Nanobody design against a Trm112p-domain-containing protein from Agaricomycetes

Target sequence: MVRLITHNILACHAKGCTSNNFPLQFQDVSIELREAEFNADFLRGFLPRLEWPALVGAARQLGDTSLPEEQPEMIDDEFLQKLHHVLLEIHVEEGAMVCPNCKHVYPISNGIPNMLLAEHEIG

Starting nanobody, numbered sequentially along the chain: QVQLVESGGGLVQAGGSLRLSCAASGFTLSFADTYWYRQAPGKEREWVAAIFFPDYGTEYADSVKGRFTISRDNAKNTVYLQMNSLKPEDTAVYYCYVLYSRGYWGQGTQVTVSA

Predicted complex (target, then binder):
């Protein structure tokens, strides 16, 4: 299922698409909120791996404005609860992700992204 | 360099079982979403199963639900597909697909289910 933790690591992989290929842009998506188990230690450890501007932008595309525009230097429990919700509890069930560079469309159905490429599109 | 190597395919009679492996080198599967796809002759690749970072929740295509189980062994950096109650329509090349920074495909392993 597509969650923002997944989206934050996805780039376009079409042949020849090597710049401005991240983050993928949501198009015509539907979401579902599902609770996930909170784990503060995981979130603290994973935070340095996040592409923060992409996460905030994606969250806003999905209607969530709770994260600060810049990654905070001081990490408290209130911030971690917001991060948990945005990263793991918003599920994109239907729609598409579109490369901002080459416009290749990666459909999402039943929460699963179709990341297949035709053979001539594989780099 | 990233490599994905599938193994465990073969010939099996209908009703039988196989366990496929997708072993990774060059990166850690524990931080990735991993998918199994399959491609029957003359058909497009279709999604079969997924296991998701970080909570390792699983999802299955309707055609395999209850028969196939995806799992992960972090110590071996390997994802498995346990396929039970195999049917002739499960005959395909099975591919491992990993989303980590970008998408990576394995070379595939053949599964053939005889009537």
């Amino acid at each position: 299922m597509v969650r923002l933790i997944t989206h934050n690591i996805l780039a376009c992989h079409a042949k020849g698409c090597t710049s401005n290929n991240f983050p993928l842009q949501f198009q015509d998506v539907s979401i579902e909120l599902r609770e996930a188990e909170f784990n503060a230690d995981f979130l603290r450890g994973f935070l340095p791996r996040l592409e923060w501007p992409a996460l905030v932008g994606a969250a806003r595309q999905l209607g969530d404005t709770s994260l600060p525009e810049e990654q905070p230097e001081m990490i408290d429990d209130e911030f971690l609860q917001k991060l948990h919700h945005v990263l793991l509890e918003i599920h994109v069930e239907e729609g598409a992700m579109v490369c901002p560079n080459c416009k290749h469309v990666y459909p999402i159905s039943n929460g699963i992204p179709n990341m297949l490429l035709a053979e001539h599109e594989i780099g | 360099q990233v490599q994905l190597v599938e193994s465990g395919g073969g010939l099996v009679q209908a009703g039988g079982s196989l366990r496929l492996s997708c072993a990774a080198s060059g990166f850690t599967l524990s931080f990735a979403d991993t998918y199994w796809y399959r491609q029957a002759p003359g058909k497009e690749r279709e999604w079969v199963a997924a296991i998701f970072f970080p909570d390792y929740g699983t999802e299955y295509a309707d055609s395999v639900k209850g028969r196939f189980t995806i799992s992960r062994d972090n110590a071996k950096n390997t994802v498995y597909l346990q396929m039970n109650s195999l049917k002739p329509e499960d005959t395909a090349v099975y591919y491992c697909y990993v989303l980590y920074s970008r998408g990576y495909w394995g070379q595939g392993t053949q599964v053939t289910v005889s009537a």

Nothing was measured at the bench: every structure was predicted, and every effect was judged from the computed interface.

Trial 1 made three replacements in the starting nanobody: Phe52 to Trp and Phe53 to Gln in CDR2, and Tyr97 to Lys in CDR3. The variant was predicted to bind far worse and could not be placed reliably on the target. Phe52 had rested against target Met1 and Ile112, Phe53 against Ile5, Phe42 and Phe46, and Tyr97 against Met115. Extra bulk or polarity probably suited these greasy surfaces poorly, though no single replacement could be blamed.

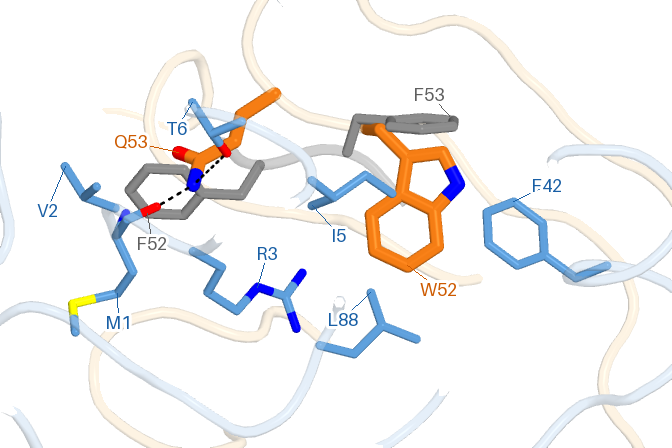
Phe53 to Gln and Phe52 to Trp near target Met1, Arg3, Ile5 and Phe42, with old side chains gray, new ones orange and target residues blue. The close-ups each come from a single predicted structure, whose polar contacts are dashed; the description keeps to bonds found in a majority of the models.

Trial 2 tested Phe53 to Met alone. Predicted affinity was essentially unchanged. Methionine kept the backbone hydrogen bond to target Arg3 and the packing on Ile5 and Phe46, but lost Phe42. In CDR1, binder Phe31 picked up target Phe42 and Phe46, and Asp33 formed a salt bridge with Arg3. A flexible hydrophobic side chain apparently served as well as the ring. The starting design remained the running best.

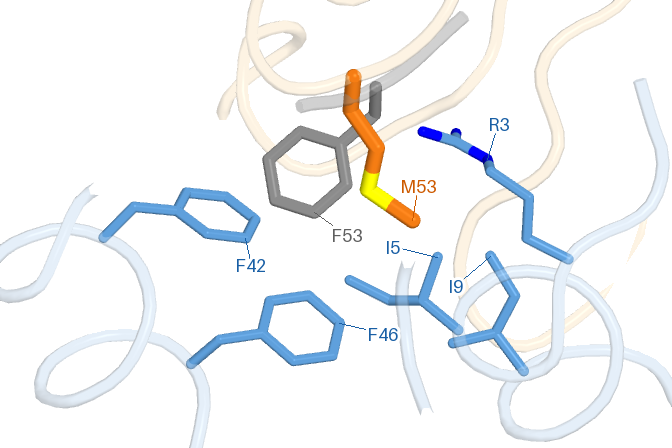
Phe53 to Met beside target Arg3, Ile5, Phe42 and Phe46.

Trial 3 combined Asp33 to Pro with two CDR3 replacements, Tyr100 to Arg and Gly103 to Phe. This was a much poorer predicted binder, with no dependable binding pose, and it was dropped. Asp33 had hydrogen bonded to target Thr6, which a proline side chain cannot do. Tyr100 and Gly103 had only grazed target Ile9 and His13. The lost bond or altered loop shapes could have been responsible.

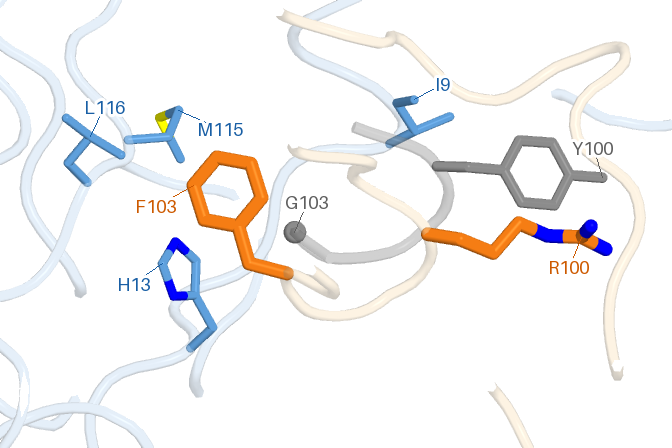
Gly103 to Phe and Tyr100 to Arg near target Ile9, His13 and Met115.

Trial 4 paired Gly57 to Glu in CDR2 with Leu99 to Asp in CDR3. The pair was predicted to boost binding, and the variant became the running best. Gly57 had made no lasting contact, whereas glutamate reached target Met1. Leu99 had packed on target Leu10 and Met115; aspartate kept Leu10, gave up Met115 and hydrogen bonded to His13. The longer reach and the polar partner were both plausible benefits, but their shares could not be separated.

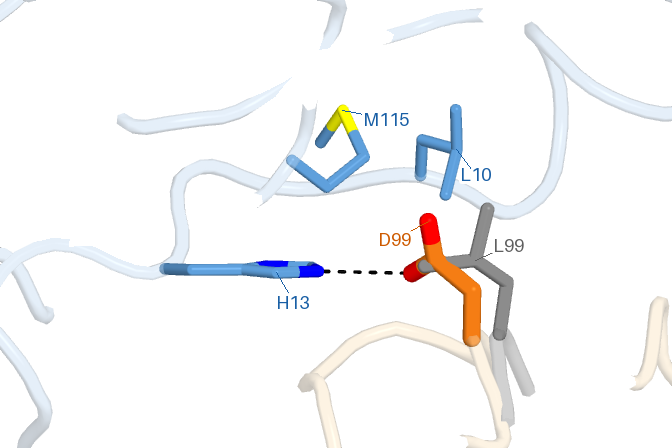
Leu99 to Asp among target Leu10, His13 and Met115.

Trial 5 changed Tyr97 to Leu. The variant was predicted to bind about as well as the running best and was not kept. Tyrosine had packed on target Met115 and hydrogen bonded to His13, while leucine packed on Met115 and Leu116. In the binder framework, Arg45 gained a hydrogen bond to the target Leu117 backbone and Trp105 met Ile122. These gains may have offset the missing hydroxyl.

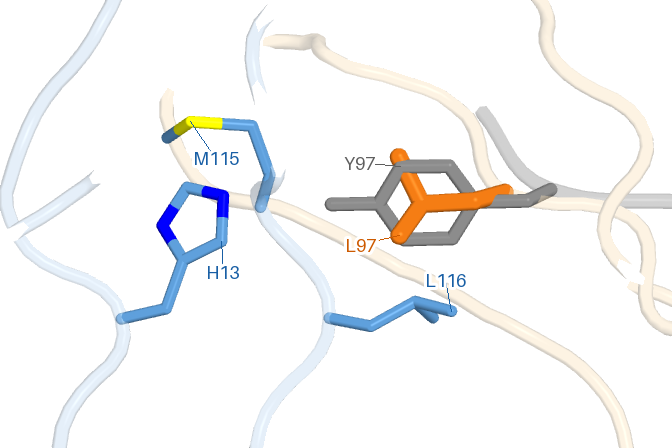
Tyr97 to Leu near target His13, Met115 and Leu116.

In trial 6, Asp55 to Trp in CDR2 made predicted affinity far lower and left the binding pose uncertain. Aspartate had formed a salt bridge with target Arg3. Tryptophan removed that charge, but it also put a very large ring into the loop, and a lack of room may have mattered more than the lost bridge. The replacement was discarded.

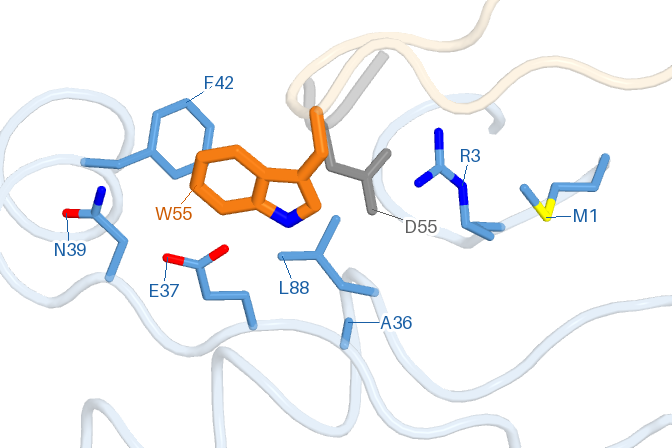
Asp55 to Trp near target Arg3, Glu37, Asn39 and Phe42.

Trial 7, Arg102 to Ile in CDR3, made no clear difference to predicted binding. Arginine had packed on target His13 and hydrogen bonded to the backbone of Cys12, His13 and Ala14. Isoleucine only brushed Cys12 and His13, and binder Phe53 also lost its backbone bond to target Arg3. The arginine's bonds seemed to be worth little, perhaps because water could satisfy the same groups. The running best kept Arg102.

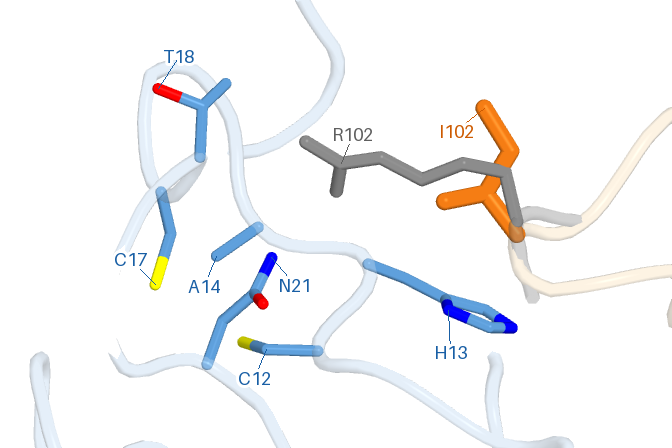
Arg102 to Ile beside target Cys12, His13 and Ala14.

Trial 8 changed Gly103 to Pro. The result was a far better predicted binder and became the running best. Glycine had made a backbone hydrogen bond to target His13, and proline packed against that residue instead. Binder Tyr97 lost its contacts with target His13 and Met115, so the contacts alone did not explain so large a gain. Proline restricts the backbone, and it may have held CDR3 in a shape that fitted the target.

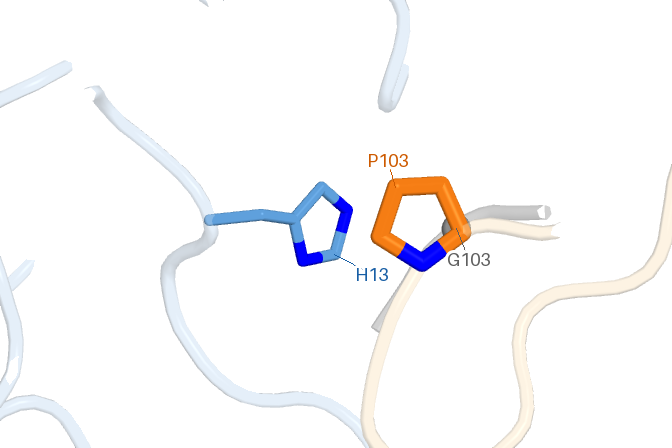
Gly103 to Pro against target His13.

Trial 9 rebuilt part of CDR2 with Phe53 to Met, Pro54 to Gly and Asp55 to Gly. Predicted affinity was higher, and all three were carried forward. Met53 kept the backbone bond to target Arg3 and the packing on Ile5, Phe42 and Phe46, and added Ile9. The glycines gave up Pro54's packing on target Ile5, Phe42 and Leu88 and Asp55's salt bridge with Arg3, and binder Asp99 lost its bond to His13.

Binder Phe31, already against target Arg49, now also lay on Phe42, Gly45 and Phe46. A smaller, more flexible loop may have let Phe31 and Met53 settle together on this helical surface. Met53 alone had been neutral in an earlier background, which suggested that its surroundings mattered. The salt bridge from position 55 was evidently dispensable here, favoring bulk as the explanation for trial 6.

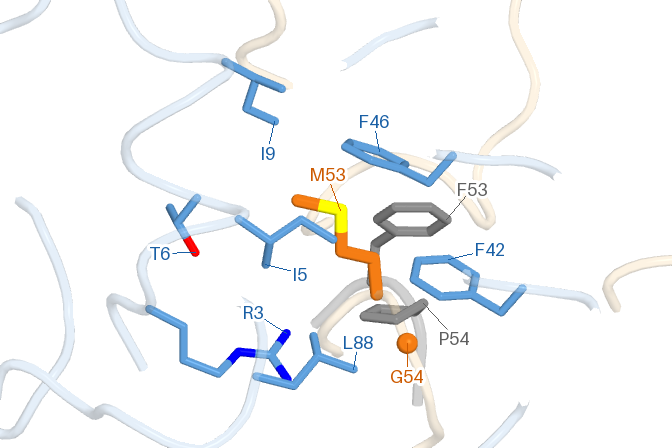
Phe53 to Met and Pro54 to Gly near target Ile5, Ile9, Phe42, Phe46 and Leu88.

Trial 10 made two CDR1 replacements, Phe31 to Asp and Tyr35 to Ile. Together they were predicted to diminish binding sharply and were not kept. Asp31 formed a salt bridge with target Arg49 but abandoned Phe42, Gly45 and Phe46. Position 35 touched target Ile112 only lightly with either residue. Binder Met53, Glu57 and Glu59 also lost packing. An ion pair was probably a poor exchange for covering an aromatic patch, although Ile35 may have contributed.

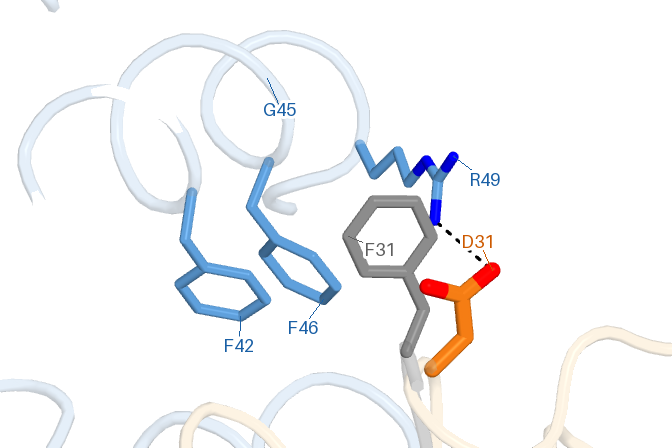
Phe31 to Asp facing target Phe42, Gly45, Phe46 and Arg49.

Trial 11 combined Ala32 to Pro in CDR1, Phe52 to Tyr and Tyr100 to Trp. The variant was predicted to bind much worse, so the running best stood. Pro32 lost alanine's faint contact with target Ile9. Tyr52 hydrogen bonded to the target Met1 backbone and packed on Met1 and Arg3, but left Ile112. Trp100 kept Ile9 and extended to Phe46 and Arg49. Meanwhile binder Phe31 lost target Gly45, and Glu59 lost Ile112. The new contacts may have come at the cost of the existing fit.

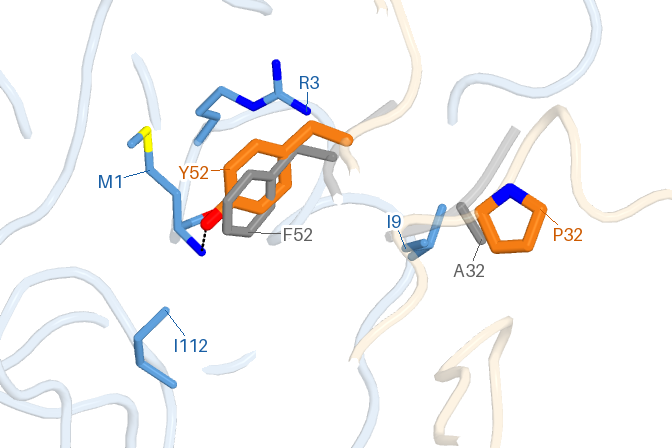
Phe52 to Tyr and Ala32 to Pro near target Met1, Arg3, Ile9 and Ile112.

Trial 12 changed Phe52 to Leu and Asp99 back to Leu. Predicted affinity fell steeply, and both were dropped. Leu52 kept target Met1 but exchanged Ile112 for Arg3, while Leu99 kept Leu10 and regained Met115. Binder Trp47, Ala50 and Glu59 gathered on target Met1, as Glu57 lost Met1, Glu59 lost Ile112 and framework Tyr37 lost Leu116. This suggested that the interface had shifted to a less favorable arrangement.

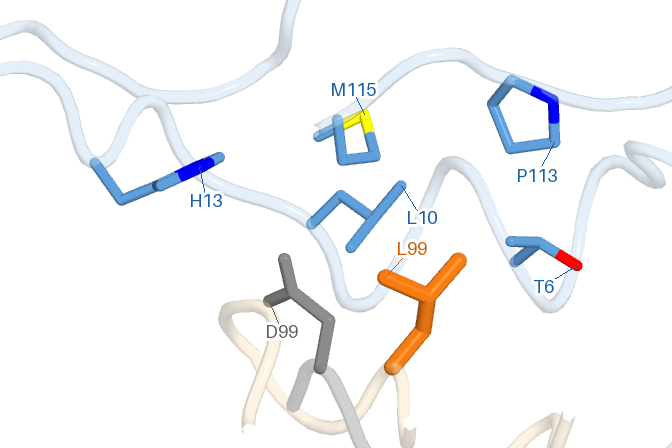
Asp99 to Leu near target Leu10, His13 and Met115.

Trial 13 isolated Phe52 to Leu, which gave a poorer predicted binder and was not kept. Leucine again packed on target Met1 and Arg3 instead of Met1 and Ile112. Binder Glu59 moved from Ile112 to Met1, and Glu57 lost Met1. The phenyl ring seemed better shaped to span Met1 and Ile112. The loss was milder than in trial 12, implying that Leu99 had added a cost of its own there.

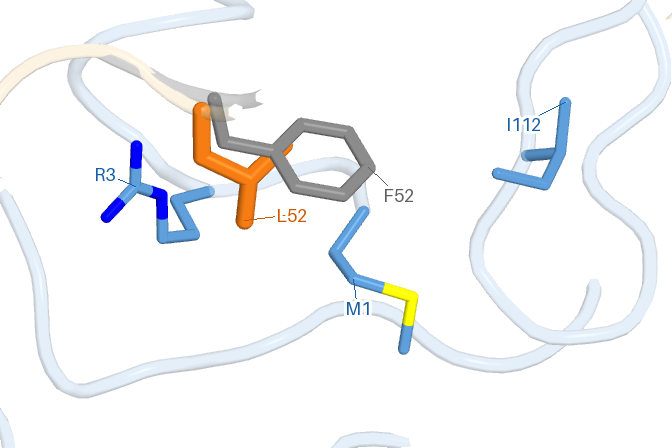
Phe52 to Leu among target Met1, Arg3 and Ile112.

Trial 14, Phe31 to Tyr with Phe52 to Ile, was predicted to bind far worse and was set aside. Tyr31 kept target Phe42, Phe46 and Arg49 but lost Gly45. Ile52, like leucine, traded Ile112 for Arg3, with the same shifts at binder Glu57 and Glu59, and Met53 lost target Phe42. Leaving Ile112 was again a likely cost, and the added hydroxyl at position 31 may have spoiled a close fit.

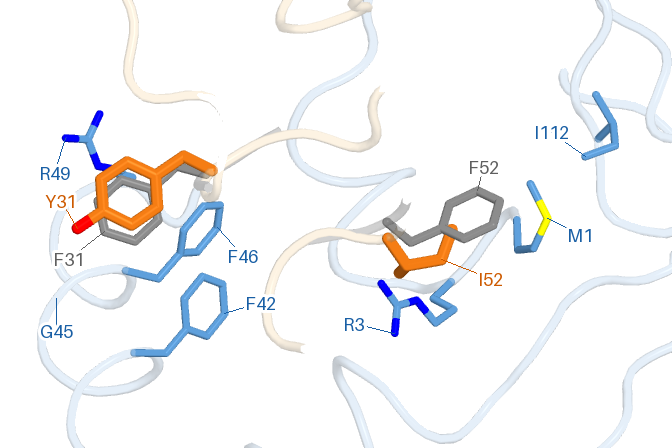
Phe31 to Tyr and Phe52 to Ile with target Met1, Phe42, Gly45, Phe46 and Ile112.

Trial 15 paired Phe31 to Leu with Asp99 to Tyr. Predicted affinity was much lower, and neither was kept. Leu31 held target Phe46 and Arg49 but no longer covered Phe42 or Gly45. Tyr99 kept Leu10, added Ile9 and His13, and hydrogen bonded to the Ala11 backbone. However, binder Tyr100 lost target Ile9, Met53 lost Phe42 and Glu59 lost Ile112. Thinner coverage of the aromatic patch, a disturbed CDR3, or both could have accounted for the drop.

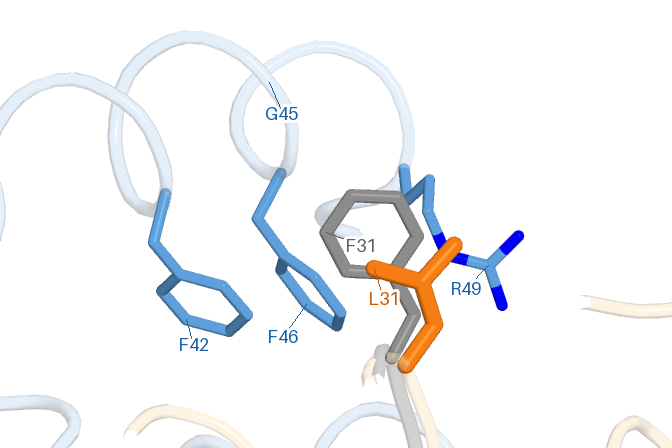
Phe31 to Leu against target Phe42, Gly45, Phe46 and Arg49.

In trial 16, Asp99 to Thr alone was predicted to diminish binding greatly, and aspartate stayed. Both residues packed on target Leu10, so the direct contacts did not explain the result. Binder Tyr100 left target Ile9 and hydrogen bonded to Arg49, while Glu59 gained a salt bridge with Arg34. Since leucine and tyrosine had also fared poorly in their combinations, aspartate's charge or shape may have helped to organize CDR3.

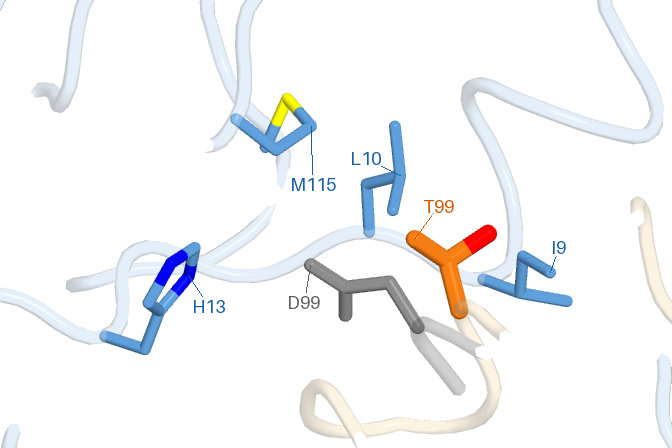
Asp99 to Thr near target Ile9, Leu10 and His13.

Trial 17 changed Ser30 to Thr in CDR1 and left predicted affinity about level. Serine had skimmed target Phe42, and threonine, with its extra methyl group, packed against it. Binder Met53 lost target Phe46, so the gain and loss may have cancelled. The running best retained serine.

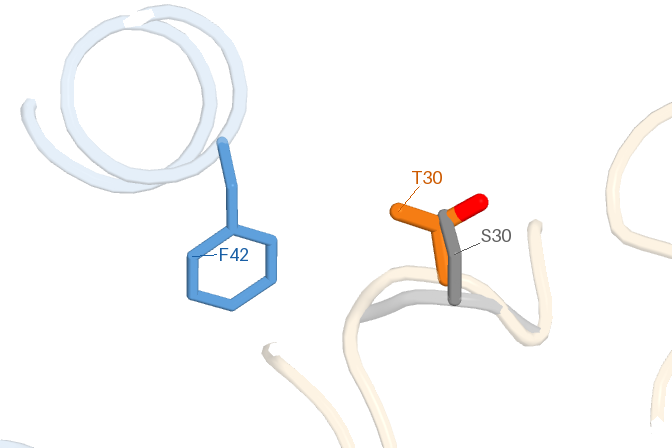
Ser30 to Thr beside target Phe42.

Trial 18 combined Asp33 to Gln with Ser101 to Gly and Pro103 to Gly in CDR3. This was a far poorer predicted binder, for which no convincing complex emerged. Asp33 had formed a salt bridge with target Arg3 and a hydrogen bond to Thr6, Ser101 a backbone-to-backbone bond with Ile9, and Pro103 had packed on His13. Glutamine removed the charge, and the glycines probably loosened CDR3. Reversing the gain of trial 8 was a likely part of the loss, though the effects were not separated.

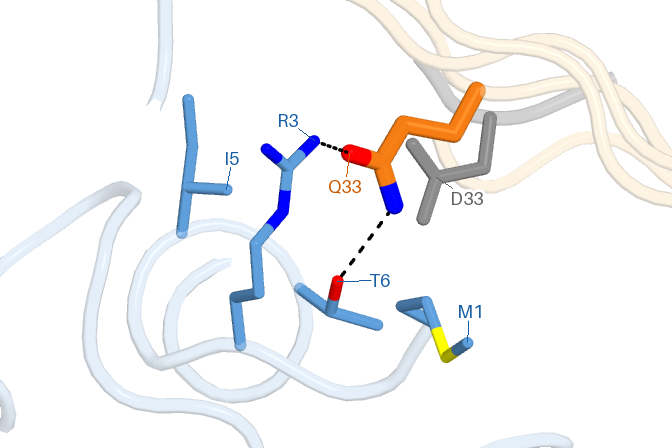
Asp33 to Gln near target Met1, Arg3, Ile5 and Thr6.

The best design overall came from trial 9. It carried Phe53 to Met, Pro54 to Gly, Asp55 to Gly, Gly57 to Glu, Leu99 to Asp and Gly103 to Pro. It was predicted to bind far better than the start, with a confidently modelled interface.

Final nanobody: QVQLVESGGGLVQAGGSLRLSCAASGFTLSFADTYWYRQAPGKEREWVAAIFMGGYETEYADSVKGRFTISRDNAKNTVYLQMNSLKPEDTAVYYCYVDYSRPYWGQGTQVTVSA

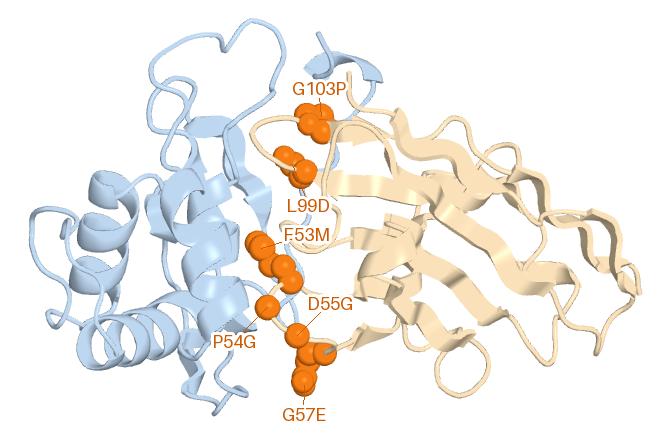
The whole final complex, with the target pale blue, the binder pale orange and side chains that differ from the start as orange spheres.

The predictions favored hydrophobic coverage of the target's helical surface, with binder Phe31 on Phe42, Gly45, Phe46 and Arg49, and Met53 on Ile5, Ile9, Phe42 and Phe46, followed by small residues at 54 and 55. They favored phenylalanine at 52 to span target Met1 and Ile112, with Glu57, Glu59 and Trp47 around the same residues. Binder Asp33 supplied an acidic partner for target Arg3 and Thr6, though it was never replaced alone.

In CDR3, the clearest predicted preferences were a rigid proline at 103 against target His13 and aspartate at 99 against Leu10. Binder Tyr100 and the Ser101 backbone held target Ile9, while framework Tyr37 and Trp105 covered Leu116. Positions 30, 97 and 102 tolerated the single replacements tested there.

The predictions argued against tryptophan at 55, threonine at 99 and leucine at 52. Every variant that replaced Phe31, Asp33 or Phe52 was a poorer predicted binder, though most carried other replacements too. New hydrogen bonds and salt bridges were not favored when they came with a loss of packing on target Ile9, Phe42 or Ile112.